User: The target is a heavy-metal-associated domain-containing protein from Chitinophagaceae, possibly just one domain of it: MKQYTFIINGMGGDHCVNVIKTILSKQQGVTIHEVEQGKATISIDESLNSNENVIAAIEKMGYKVVR

The starting binder is an antibody Fv: VH: QVQLVQSGAEVKKPGSSVKVSCKASGGNFDAGPTSWVRQAPGQGLEWMGWIFHILDETNYAQKFQGRVIITADESSNTAYMELNSLKSEDTAVYYCAKEVPNPEDGDNDFFGEALEIWGQGTMVTVSS VL: DIVLTQTPLSLPVSLGDQASISCRSSQSLVDSYGNTLLHWYLQKPGQSPKLLIYKVSNLASGVPDRFSGSGSGTDFTLKISRVEAEDLGVYFCSQSLQNYPITFGAGTKLELK

Where does it sit?

Expert: It covers the target's Gly10 to Asp14 loop, the helix carrying His15, Asn18 and Val19, and a patch from Lys60 to Lys64. Numbering runs sequentially along each chain, rather than by an antibody scheme. Every structure and outcome here is computed, so anything said about binding is a prediction, not a measurement.

User: What happens in the first step, with heavy-chain T34I and F110Y plus light-chain D31N and Y100T?

Expert: It scores above the start and becomes the best design so far. The pose shifts, and heavy-chain 110, in CDR-H3, moves from the target's Gly10 to Gly12 and Gly13. Light-chain Asn31, in CDR-L1, gains a hydrogen bond to the target's Gly12 backbone, plausibly because an amide can donate where aspartate cannot. The other two positions make no steady contact, and no single mutation can be credited.

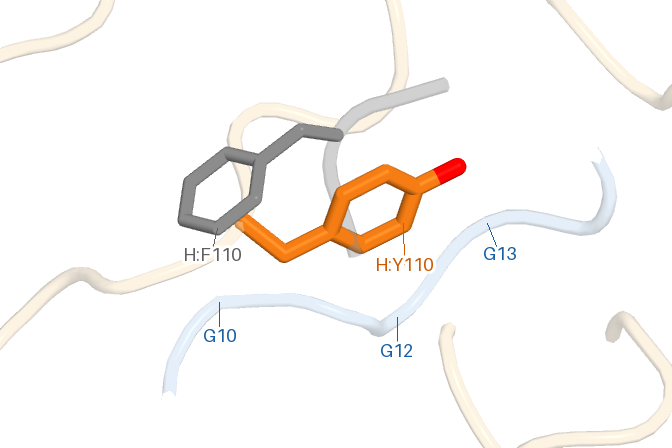
Heavy-chain F110Y near target Gly10, Gly12 and Gly13, with the old side chain gray, the new one orange and the target blue. Here and below, any dashes link polar atoms that lie close in one sampled model; the text follows the consensus of the predictions, so the two can differ.

User: And adding heavy-chain H53P and light-chain Q98E?

Expert: The pair scores above the best design so far and is kept. In CDR-L3, Gln98 touched the target's Asp14 and hydrogen-bonded to His15; Glu98 lies against Gly13 and Asp14 and bonds to the Asp14 backbone, despite their like charges. Heavy-chain 53 has no steady contact either way, though proline might stiffen CDR-H2.

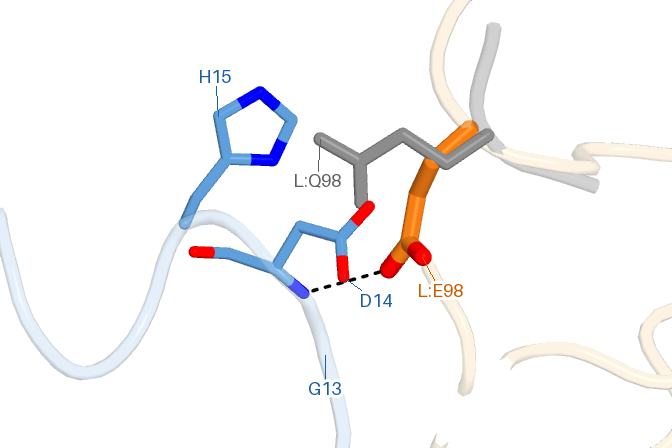
Light-chain Q98E with target Gly13, Asp14 and His15.

User: What about heavy-chain A31W, L55M and Y110K?

Expert: They score far below and are dropped. No reliable pose emerges. The original residues touched the target's Met61, the His15 to Val19 stretch and the glycine loop, respectively, so three parts of the interface change at once and the cause is unclear.

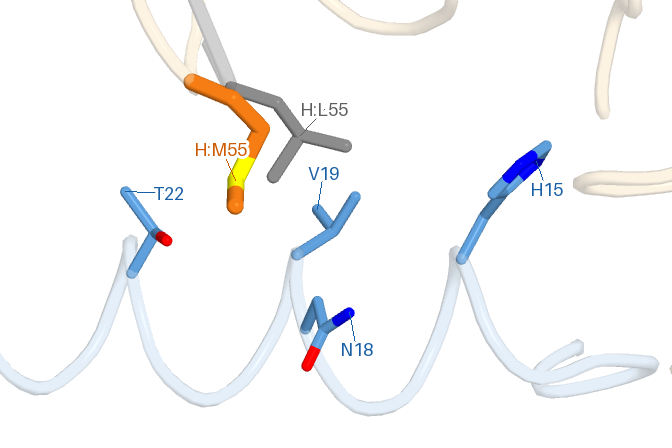
Heavy-chain L55M with target His15, Asn18, Val19 and Thr22.

User: How does heavy-chain L55T do alone?

Expert: It scores below, so Leu55 stays in CDR-H2. Threonine still reaches the target's Asn18 and Val19 but loses His15. The pose shifts, and light-chain Asn31 loses its hydrogen bond. A shorter, more polar side chain probably covers this helix less well.

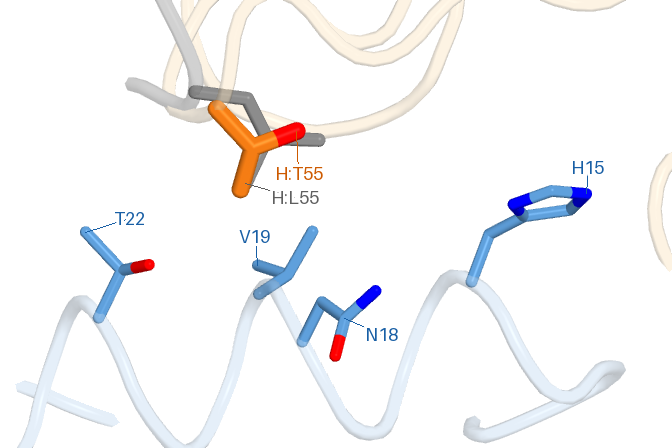
Heavy-chain L55T with target His15, Asn18, Val19 and Thr22.

User: And heavy-chain N102D?

Expert: It scores about level and is not kept. Neither residue at this CDR-H3 position steadily touches the target, which may be why the added charge matters little.

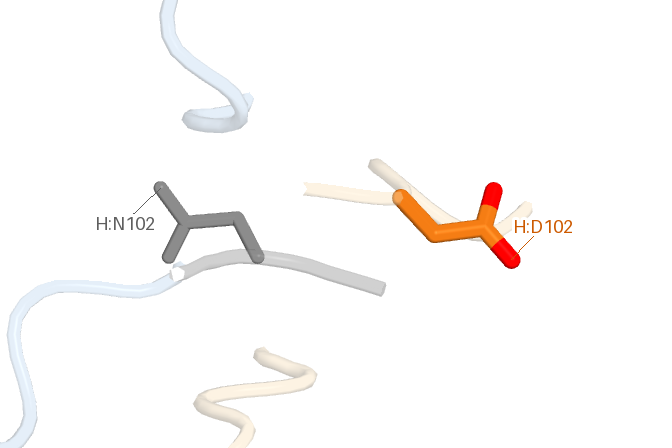
Heavy-chain N102D, with the old binder laid onto the new pose and no target residue close enough to draw.

User: What of heavy-chain D30E, I54L and Y110N with light-chain S32T?

Expert: This set scores below and is discarded. Heavy-chain Glu30 only grazes the target's Met61, and Leu54 loses it while keeping Val19 and Thr22. Light-chain 32 remains marginal. Heavy-chain Asn110 bonds to the target's Gly10 and Gly12 backbone, but the pose shifts and light-chain Asn31 lets go of Gly12. Thinner coverage of hydrophobic Met61 may contribute.

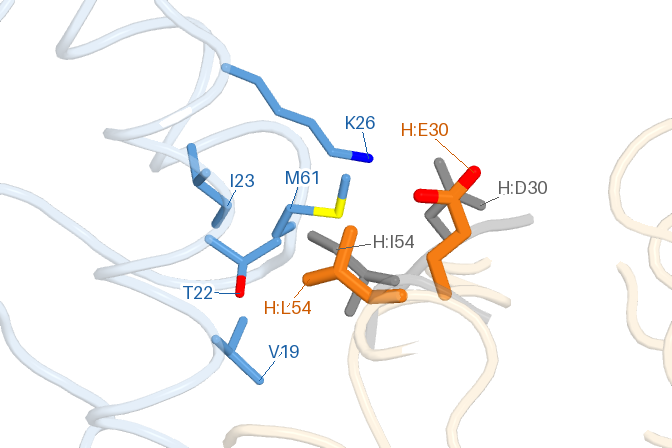
Heavy-chain I54L and D30E with target Val19, Thr22, Ile23, Lys26 and Met61.

User: Suppose the step is heavy-chain D30L and N102L?

Expert: The score is roughly unchanged, and neither is adopted. In CDR-H1, Leu30 rests on the target's Met61 as aspartate did, while position 102 still has no steady contact. Light-chain Ser32 gains a hydrogen bond to the target's Asp14, but heavy-chain Tyr110 leaves the glycines, perhaps an even trade.

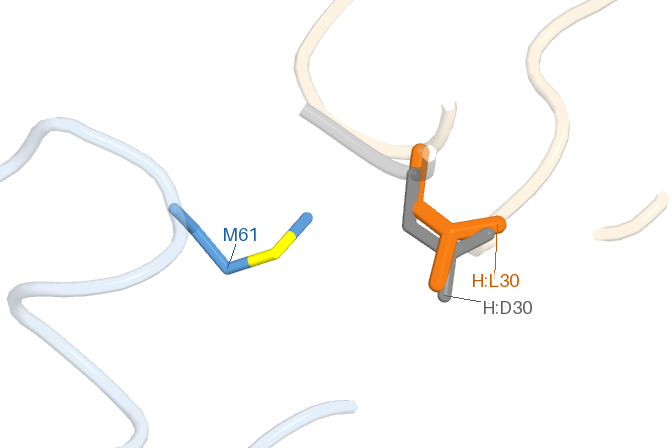
Heavy-chain D30L with target Met61.

User: And heavy-chain D30L and E113G with light-chain Y33N?

Expert: That scores below, so the design stays put. Heavy-chain Leu30 keeps the target's Met61, and Gly113 loses only a faint touch on His15. Light-chain Tyr33, in CDR-L1, spread across the target's Gly12, Gly13, Asp14 and Gln37; asparagine offers just a hydrogen bond to the Gly12 backbone. Glycines leave the backbone exposed, which likely suits a flat ring.

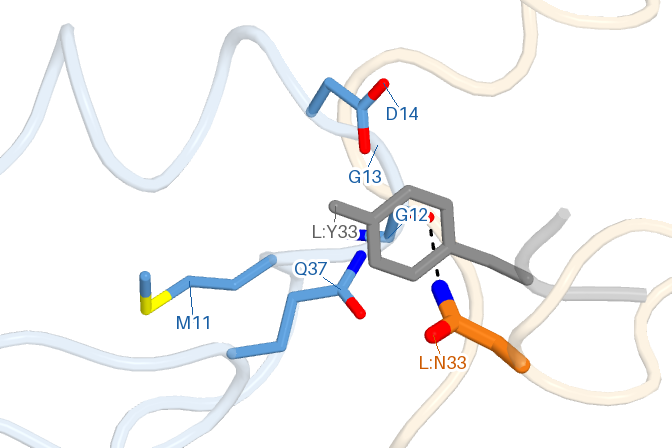
Light-chain Y33N with target Met11, Gly12, Gly13, Asp14 and Gln37.

User: What if light-chain Y33N comes with light-chain V56A and heavy-chain E104G and F111Y?

Expert: It also scores below and is set aside. Light-chain Asn33 makes the same trade, and Asn31 loses its bond. Heavy-chain Gly104 gains a backbone hydrogen bond with the target's Gly62, while the other two positions have no steady contact. Losing Tyr33 is the shared suspect, though it is never isolated.

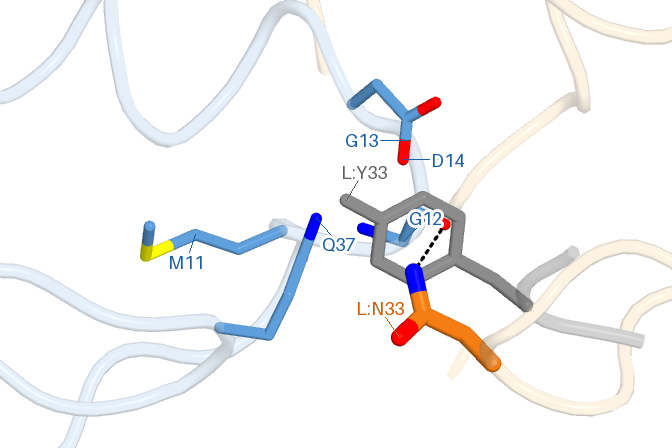
Light-chain Y33N with target Met11, Gly12, Gly13, Asp14 and Gln37.

User: How about heavy-chain F52R?

Expert: This mutation scores above and gives a new best design so far. In CDR-H2, phenylalanine lay against the target's His15 and Val19. Arginine gives up Val19 but both touches and hydrogen-bonds to His15, suggesting that a long donor suits this histidine. Heavy-chain Tyr110 also reaches the target's His15, and light-chain Tyr33 bonds to Asp14.

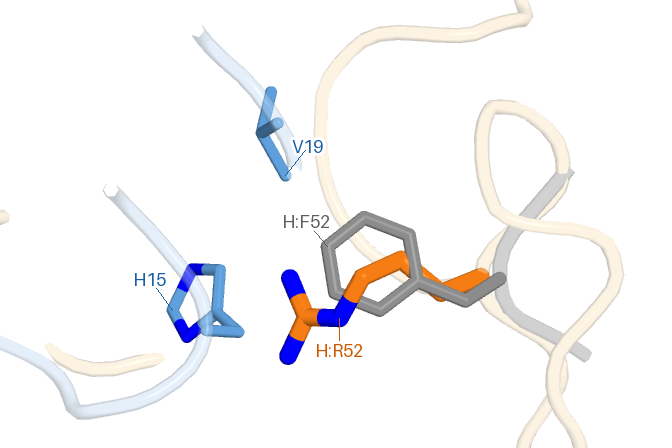
Heavy-chain F52R with target His15 and Val19.

User: And heavy-chain N108P?

Expert: It scores far below and is not retained. Asn108, in CDR-H3, touched the target's Asn9 and Lys64; with proline, the prediction finds no dependable pose. Losing that foothold or constraining this loop could be responsible.

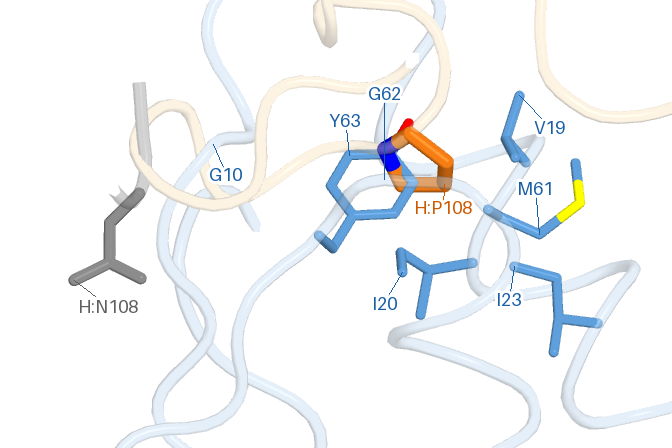
Heavy-chain N108P laid onto the earlier design's pose, with target Gly10, Val19, Ile20, Ile23, Met61, Gly62 and Tyr63.

User: What does heavy-chain F111V do?

Expert: It scores far below, so Phe111 remains. The pose becomes uncertain, yet Phe111 has no steady target contact in the best design so far. Contacts don't explain this; the ring may support the shape of CDR-H3.

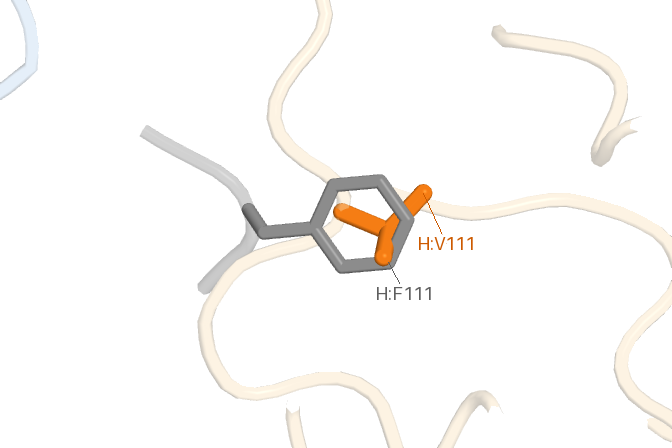
Heavy-chain F111V laid onto the earlier design's pose, with no target residue close enough to draw.

User: What about heavy-chain P33A, I34T and R52F with light-chain N31D?

Expert: Together they score far below and are dropped. Heavy-chain Phe52 regains the target's Val19 but loses the His15 hydrogen bond, and light-chain Asp31 loses the one to Gly12. Heavy-chain 33 and 34 make no steady contact. The result fits the earlier gain from Arg52, though the other mutations may add to the fall.

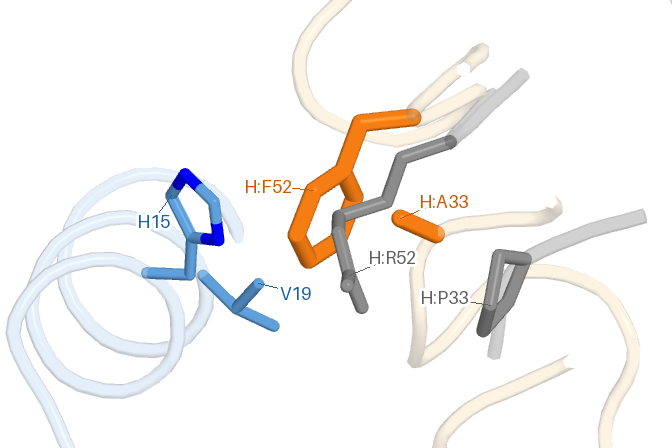
Heavy-chain R52F and P33A with target His15 and Val19.

User: And heavy-chain R52Y with Y110D?

Expert: The pair scores far below, leaving the design unchanged. Tyr52 touches the target's His15 without hydrogen-bonding to it. Asp110 sits on the target's Gly10 and Gly12, giving up Gly13 and His15, and heavy-chain Asn108 loses Asn9 and Lys64. A weaker predicted hold on His15 is one plausible cause.

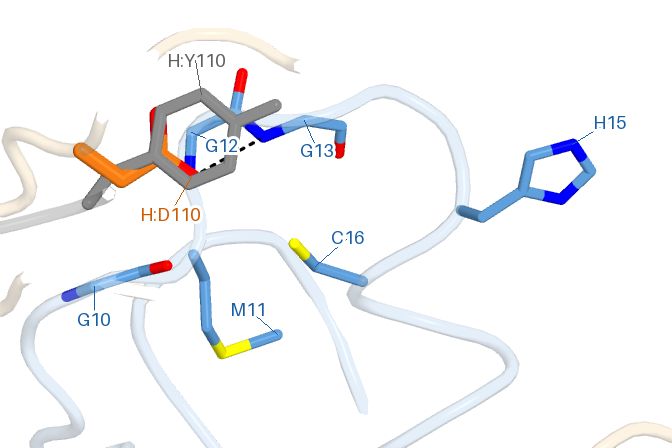
Heavy-chain Y110D with target Gly10, Met11, Gly12, Gly13, His15 and Cys16.

User: What comes of heavy-chain P33A, P103Y and N108P?

Expert: They score above and become the best design so far. In CDR-H3, Pro103 only brushed the target's Glu59; Tyr103 lies against Asn9, Gly10 and Lys64 and forms a backbone hydrogen bond with Gly62. Heavy-chain Pro108 and Ala33 make no steady contact. Tyrosine seems to take over the patch Asn108 held, which could explain why N108P is now tolerated, though no mutation's benefit is isolated.

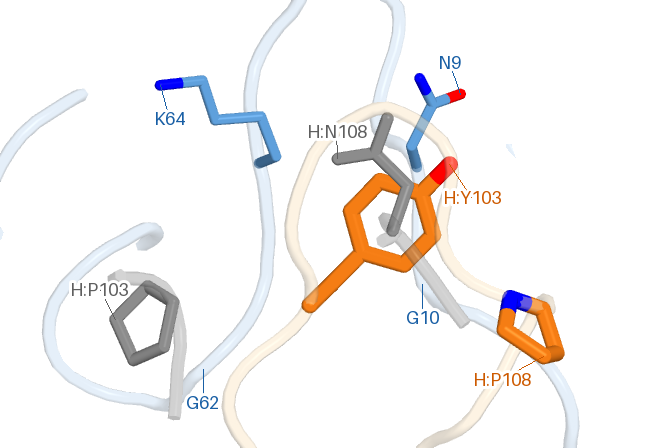
Heavy-chain P103Y and N108P, the old binder laid onto the new pose, with target Asn9, Gly10, Gly62 and Lys64.

User: And heavy-chain Y103V and E113P with light-chain Y33L and E98H?

Expert: This step scores far below and is not kept. Heavy-chain Val103 touches only the target's Gly62, and Pro113 loses a faint contact with His15. Light-chain Leu33 keeps only the target's Gly12, and His98 touches His15 without glutamate's hydrogen bonds to Asp14 and His15. Light-chain Asn31 and Asn35 both lose the Gly12 backbone. The losses are too widespread to pin on one mutation.

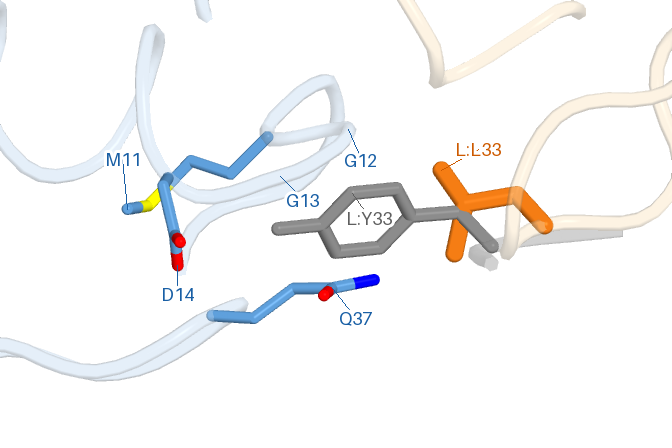
Light-chain Y33L with target Met11, Gly12, Gly13, Asp14 and Gln37.

User: Which design is best overall?

Expert: The one from the P33A, P103Y and N108P step, which scores far above the start and has a confidently predicted interface: VH: QVQLVQSGAEVKKPGSSVKVSCKASGGNFDAGAISWVRQAPGQGLEWMGWIRPILDETNYAQKFQGRVIITADESSNTAYMELNSLKSEDTAVYYCAKEVPNYEDGDPDYFGEALEIWGQGTMVTVSS VL: DIVLTQTPLSLPVSLGDQASISCRSSQSLVNSYGNTLLHWYLQKPGQSPKLLIYKVSNLASGVPDRFSGSGSGTDFTLKISRVEAEDLGVYFCSQSLENTPITFGAGTKLELK

It carries heavy-chain P33A, T34I, F52R, H53P, P103Y, N108P and F110Y, and light-chain D31N, Q98E and Y100T.

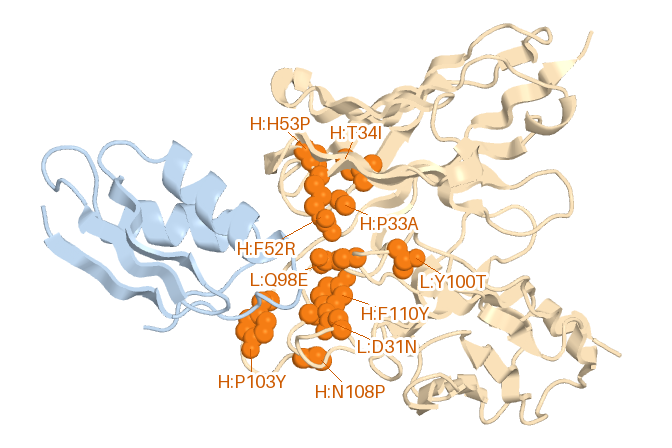
The final complex, target pale blue and binder pale orange, with side chains that differ from the start as orange spheres.

User: So what does this target want from a binder?

Expert: The predictions favor hydrogen-bond partners for its His15 and exposed loop backbone. Heavy-chain Arg52, the clearest single gain, engages His15. Light-chain Glu98 bonds to His15 and the Asp14 backbone, and light-chain Asn31 and Asn35 to the Gly12 backbone.

They also favor broad rings: light-chain Tyr33 over the target's Gly12 to Asp14, and heavy-chain Tyr103 over Asn9, Gly10 and Lys64. Hydrophobic heavy-chain Ile54 and Leu55 cover the helix around the target's Val19, while heavy-chain Asn28, Asp30 and Ala31 meet Lys60 and Met61.

They argue against shrinking those tyrosines, although that evidence comes from combined mutations. In the heavy chain, they disfavor an aromatic in place of Arg52, threonine at 55, valine at 111, and proline at 108 without its accompanying mutations.